Side-chain changes in a nanobody against a TfoX N-terminal domain-containing protein

The starting design was a nanobody seated across two helical stretches and a loop of its target, a TfoX N-terminal domain-containing protein from Actinomycetes.

Target sequence: MGTVVRMGRPSDDAVELLHEIAAILRAAGPVELGTMFHNPGIRTGTKIVAFIGSDDRLIVKVPRERALELIEQGRAAPLSMGRRTMREWIEVPAGDDLHTHDPSKTLETWSALTRESFDYVRSLLN

Starting nanobody: EVQLVESGGGLVQPGGSLRLSCAASGFAITSAIMSWVRQAPGKGLEWIGRIYRAGSTKYNPSLKSLVTISRDNSKNTLYLQMNSLRAEDTATYYCATMKLSIINYKAKDYWGQGTTVTVSS

In silico complex, binder last:
Amino acid sequence: MGTVVRMGRPSDDAVELLHEIAAILRAAGPVELGTMFHNPGIRTGTKIVAFIGSDDRLIVKVPRERALELIEQGRAAPLSMGRRTMREWIEVPAGDDLHTHDPSKTLETWSALTRESFDYVRSLLN
Amino acid sequence: EVQLVESGGGLVQPGGSLRLSCAASGFAITSAIMSWVRQAPGKGLEWIGRIYRAGSTKYNPSLKSLVTISRDNSKNTLYLQMNSLRAEDTATYYCATMKLSIINYKAKDYWGQGTTVTVSS
């Protein structure tokens, strides 16, 4: 399995939004761009806050009750890794505006959820 | 007091080139996504392209070979280079910015007043 590569690379549009989010989030604390399992992402210290997965889905970590709320509302799906469904990691789809001239709705949605993930992940650091 | 002021428009012959400027004040252009949009007489708005905070660009595919967006961060100025101009490029050209609030992550748009380019023999 070591050479299996995801065929759906994140689009340039999704990566640019991730970069915009990182720039904005730096006002709230330490963030760095990087690569998580060959996917572009945002971390705080050594911890993953967000990354872009297949089909330009934003992957973030939120408390379990929040994850369930977002899933029930149809705003997210659980992240699956192999046969495991993650409890606190969710996939958030891009809006239909991602590839248009004005991706502001996707940027707003992804920014808010990435901030929630940032705050949650930082609350877990000791 | 966000303000965007376009300049550099005027009369140009077909086949010519023109560089438009957008002077920004009240914010650093590196702190926002900047765009160029145009409106030909009697037509709707046509997006030309944008430049992201980090400097990468995206263009309307139908215009990609004709235009280049750049900026001079020391002058806080956005540019649109247009080449091989044709009559259908006659339009009012606007720069615009989208700023995202760091408090509630809502976007707000700001527009300049525009500069007019007329391509005519």

All structures and binding outcomes described here were computed, and none was measured. Residues are numbered sequentially along each chain, without an antibody numbering scheme.

The binder's CDR2 faced the target helix bearing Asp13, Glu16 and Glu20 and reached the target loop at Thr100 and His101. From CDR1, Ile33 rested against target Glu20. CDR3 covered target Ile24 and the helix from Ser104 to Arg115, with its Asp109 near target Asp102. Each candidate was made from, and compared with, the best design so far, called the reference.

1. Next to the reference, the D109K variant was predicted to bind better. In CDR3, Asp109 had held a negative charge close to target Asp102, whereas lysine formed a salt bridge with it. Turning repulsion into attraction probably explains the gain, although contacts also shifted elsewhere, including a new salt bridge from binder Arg50 to target Asp13. The change was kept.

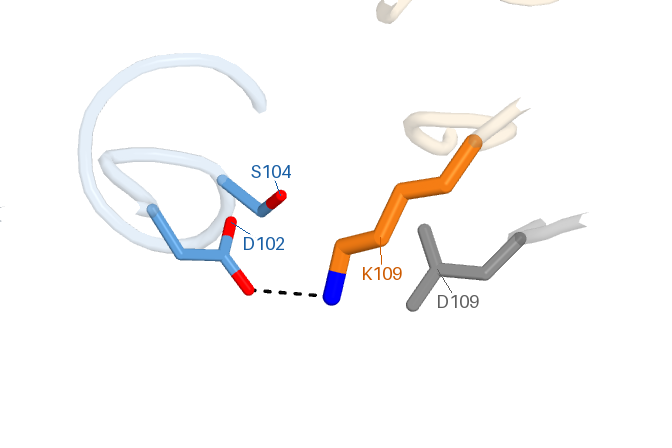
D109K is shown with the old side chain in gray, the new one in orange, and target Asp102 and Ser104 in blue. Each close-up shows one of several predicted models, with close polar atoms joined by dashes; the text counts only contacts that most of the models share.

2. In the A107V variant, predicted recognition of the target improved over the reference. Valine preserved this CDR3 position's packing against target Ser104 and Glu108 and its backbone hydrogen bond to Glu108, and it also reached target Leu107. Its extra methyl groups likely filled space beside that hydrophobic side chain. This candidate became the reference.

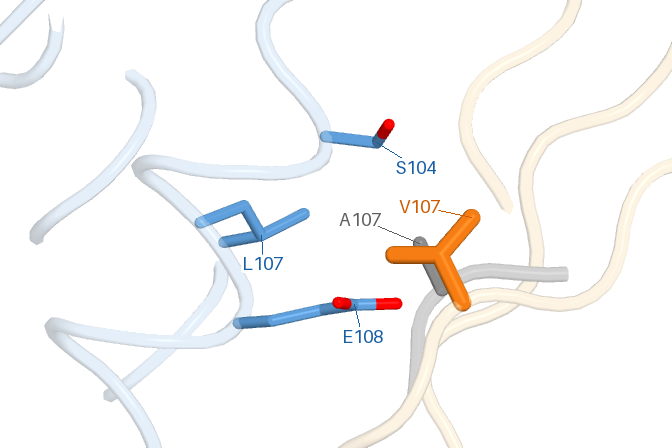
A107V is shown with target Ser104, Leu107 and Glu108.

3. Benchmarked against the reference, the S56T variant ranked higher for predicted binding. Like serine, threonine at this CDR2 position hydrogen-bonded to target Glu16, but it also packed against that residue and target Asp12. The added methyl group seems to have supplied contact surface while leaving the hydroxyl available. The change was carried forward.

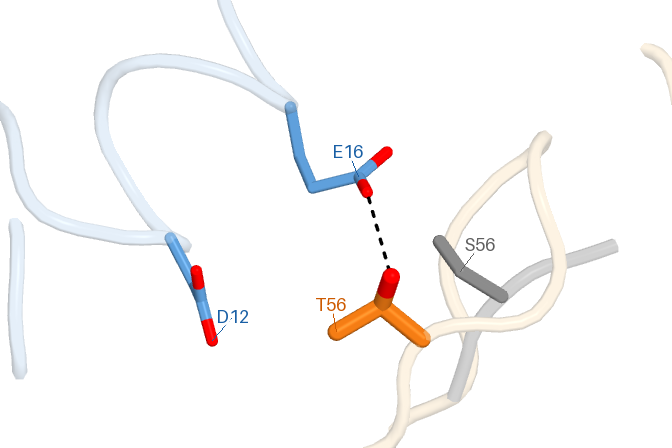
S56T is shown with target Asp12 and Glu16.

4. The L100G variant was predicted to bind far worse than the reference. Leu100 of CDR3 had nestled among target Ile21, Ile24, Leu107 and Ser111, while glycine only grazed Ile24. Removing the side chain presumably left this largely hydrophobic patch unfilled and may also have loosened the loop. Leucine was retained.

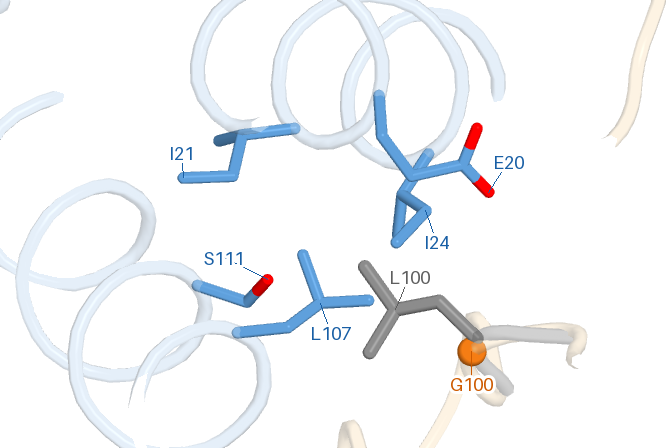
L100G is shown with target Glu20, Ile21, Ile24, Leu107 and Ser111.

5. In the R53Y variant, modelled recognition was poorer than in the reference. Arg53 of CDR2 had formed a salt bridge with target Glu20 and leaned on target Ala23. Tyrosine packed against both and made a backbone hydrogen bond to Glu20, but these contacts apparently could not replace the charge pairing. The reference stood.

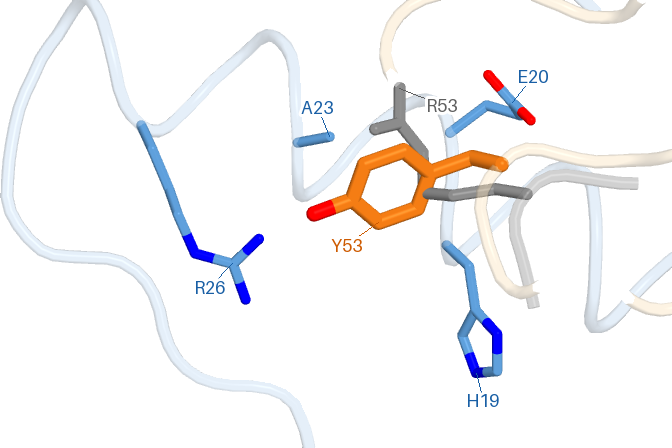
R53Y is shown with target His19, Glu20, Ala23 and Arg26.

6. Against the reference, the S31N variant ranked about equally for predicted binding. Serine and asparagine alike merely brushed target Glu20, suggesting that this CDR1 position lay too near the edge of the interface for the exchange to matter. The change was not adopted.

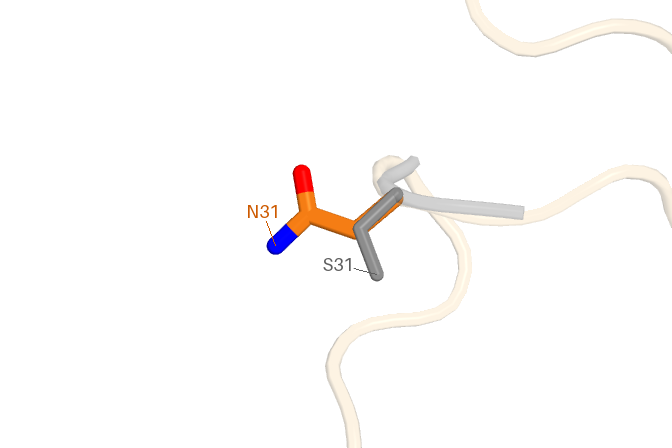
S31N is shown with no target residue close enough to be drawn.

7. Next to the reference, the S101R variant was expected to bind about equally well. Ser101 of CDR3 had made only glancing contact with target Ile24, and arginine found no lasting partner. Even against an acidic site, a positive charge seemed to add little when unpaired. Serine stayed.

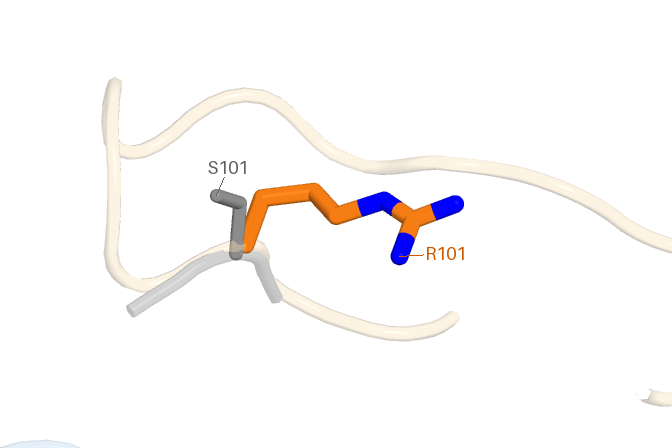
S101R is shown with no target residue near enough to appear.

8. In the Y52N variant, computed recognition fell below that of the reference. Tyr52 of CDR2 had hydrogen-bonded to target Asp13 and lain against both Asp13 and Glu16. The shorter asparagine hydrogen-bonded to and packed against Glu16 alone. Binder Arg50 gained a salt bridge to that glutamate, but binder Thr56 lost its hold on it. The ring probably provided reach along the helix and supported its neighbors, and tyrosine was retained.

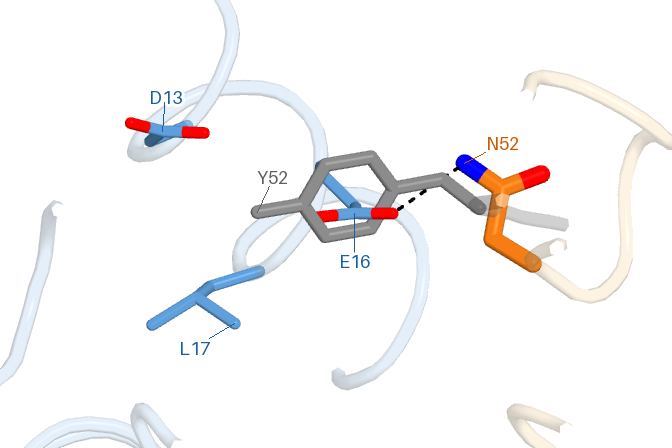
Y52N is shown with target Asp13, Glu16 and Leu17.

9. Compared with the reference, the A54T variant ranked higher for predicted binding. Ala54 of CDR2 had scarcely reached target Glu16. Threonine hydrogen-bonded to it and packed against both it and target His19. A small side chain able to donate a hydrogen bond appears well suited to this spot beside a carboxylate. This candidate became the reference.

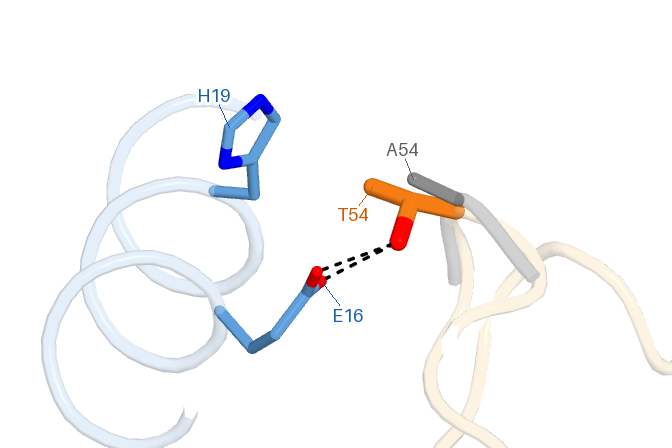
A54T is shown with target Glu16 and His19.

10. The R50E variant was predicted to bind far worse than the reference. Arg50 of CDR2 had linked two parts of the target, forming a salt bridge with Asp13 on the helix while hydrogen-bonding to the loop backbone at Thr100 and His101 and resting on Pro103. Glutamate kept only a faint contact with His101. It cannot donate those hydrogen bonds and was probably repelled by Asp13, which also lost its hydrogen bond to binder Tyr52. The change was discarded.

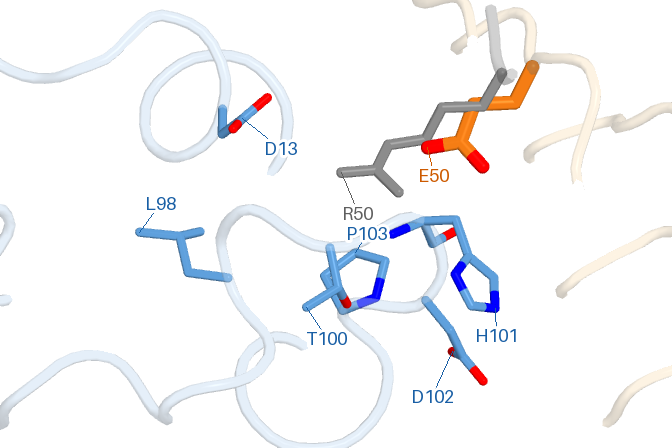
R50E is shown with target Asp13, Leu98, Thr100, His101, Asp102 and Pro103.

11. In the L100I variant, predicted recognition was about equal to that of the reference. Isoleucine lost contact with target Ser111 but still covered target Ile24 and Leu107. Taken with the glycine result, this suggests that hydrophobic bulk mattered more here than exact branching. Leucine remained in place.

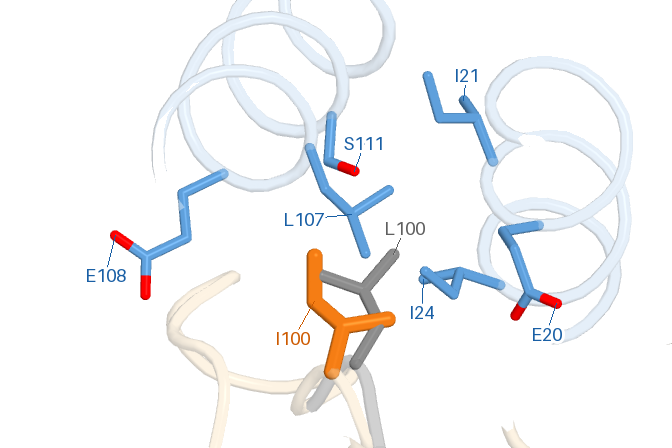
L100I is shown with target Glu20, Ile21, Ile24, Leu107, Glu108 and Ser111.

12. Benchmarked against the reference, the I33N variant ranked far lower for predicted binding. In CDR1, packing against target Glu20 gave way to a hydrogen bond with it. Binder Arg50, Arg53 and Thr56 lost packing on target Pro103, Ala23 and Glu16, respectively, although other contacts formed. The new bond may not have repaid the cost of removing water from a polar group and disturbing CDR2. The reference stood.

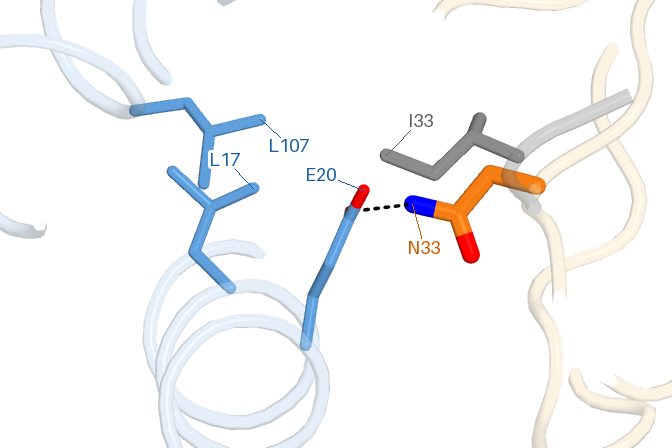
I33N is shown with target Leu17, Glu20 and Leu107.

13. Next to the reference, the I33T variant was predicted to bind worse. Threonine is branched like isoleucine but smaller and more polar, and it hardly met target Glu20. Binder Arg53 and Thr56 again lost packing, so branching alone seemed insufficient to preserve the fit. Isoleucine was kept.

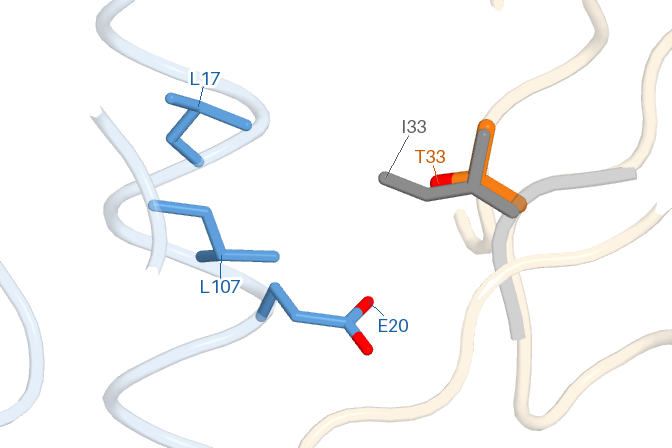
I33T is shown with target Leu17, Glu20 and Leu107.

14. In the I33R variant, modelled recognition was poorer than in the reference. Arginine left target Glu20, packed against target Glu16 and Pro103, and hydrogen-bonded to the target backbone at Thr100 and His101. Binder Arg50 meanwhile lost its bond to His101 and its packing on Pro103, suggesting that the new arginine competed for a site already served. The change was set aside.

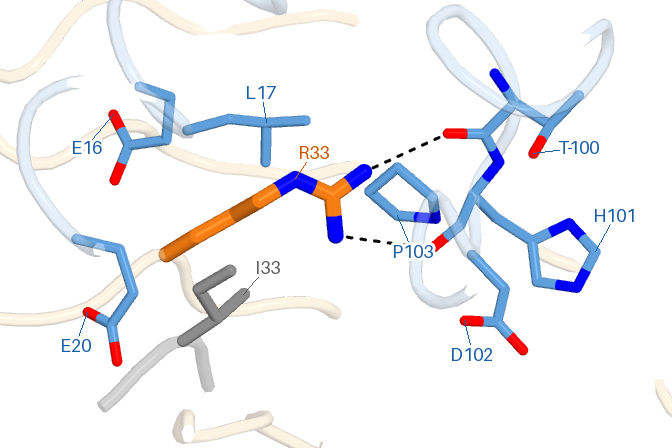
I33R is shown with target Glu16, Leu17, Glu20 and the loop from Thr100 to Pro103.

15. Against the reference, the I33H variant ranked far lower for computed binding. Histidine packed against target Glu20, as isoleucine had, and added a hydrogen bond. However, the salt bridges from binder Arg50 to target Asp13 and from binder Arg53 to target Glu20 disappeared. Like the other polar replacements here, it probably unsettled the neighboring CDR2 contacts. The reference was unchanged.

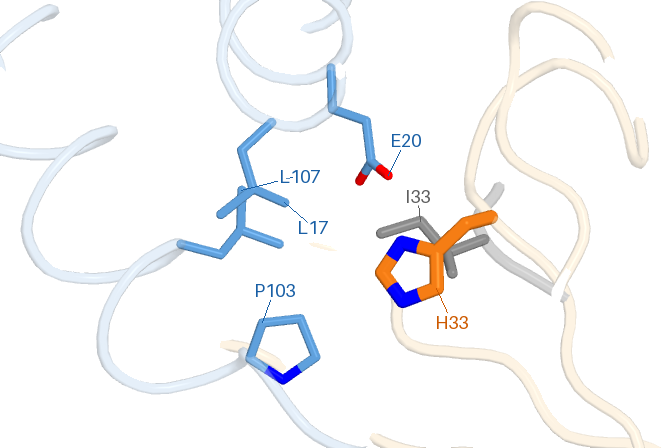
I33H is shown with target Leu17, Glu20, Pro103 and Leu107.

The best design was candidate 9, which carried A54T/S56T/A107V/D109K. It was predicted to bind far better than the starting design, and its interface was modelled with confidence.

Final nanobody: EVQLVESGGGLVQPGGSLRLSCAASGFAITSAIMSWVRQAPGKGLEWIGRIYRTGTTKYNPSLKSLVTISRDNSKNTLYLQMNSLRAEDTATYYCATMKLSIINYKVKKYWGQGTTVTVSS

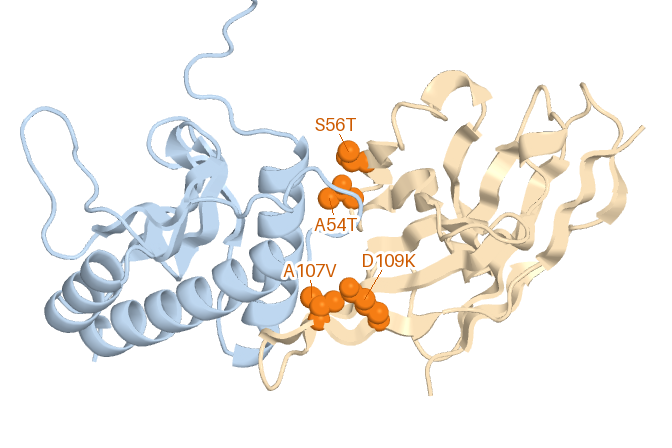
The final complex is shown with the target in pale blue, the binder in pale orange, and the side chains of A54T/S56T/A107V/D109K as orange spheres.

For this target, the predictions favor positive charges placed directly opposite acidic partners: binder Arg50 at target Asp13, Arg53 at target Glu20, and Lys109 at target Asp102. Around target Glu16, they favor a tyrosine at binder position 52 and threonines at 54 and 56, which combine hydrogen bonding with packing. They also favor aliphatic side chains, with leucine or isoleucine at binder position 100 over target Ile24 and Leu107, valine at binder position 107, and isoleucine at binder position 33. Binder Trp47, Lys58 and Tyr105 contacted the target as well, but were never varied.

The predictions disfavor acidic residues at binder positions 50 and 109, loss of the charge at 53, loss of bulk at 52 or 100, and polar replacements at 33, even those that make a new hydrogen bond.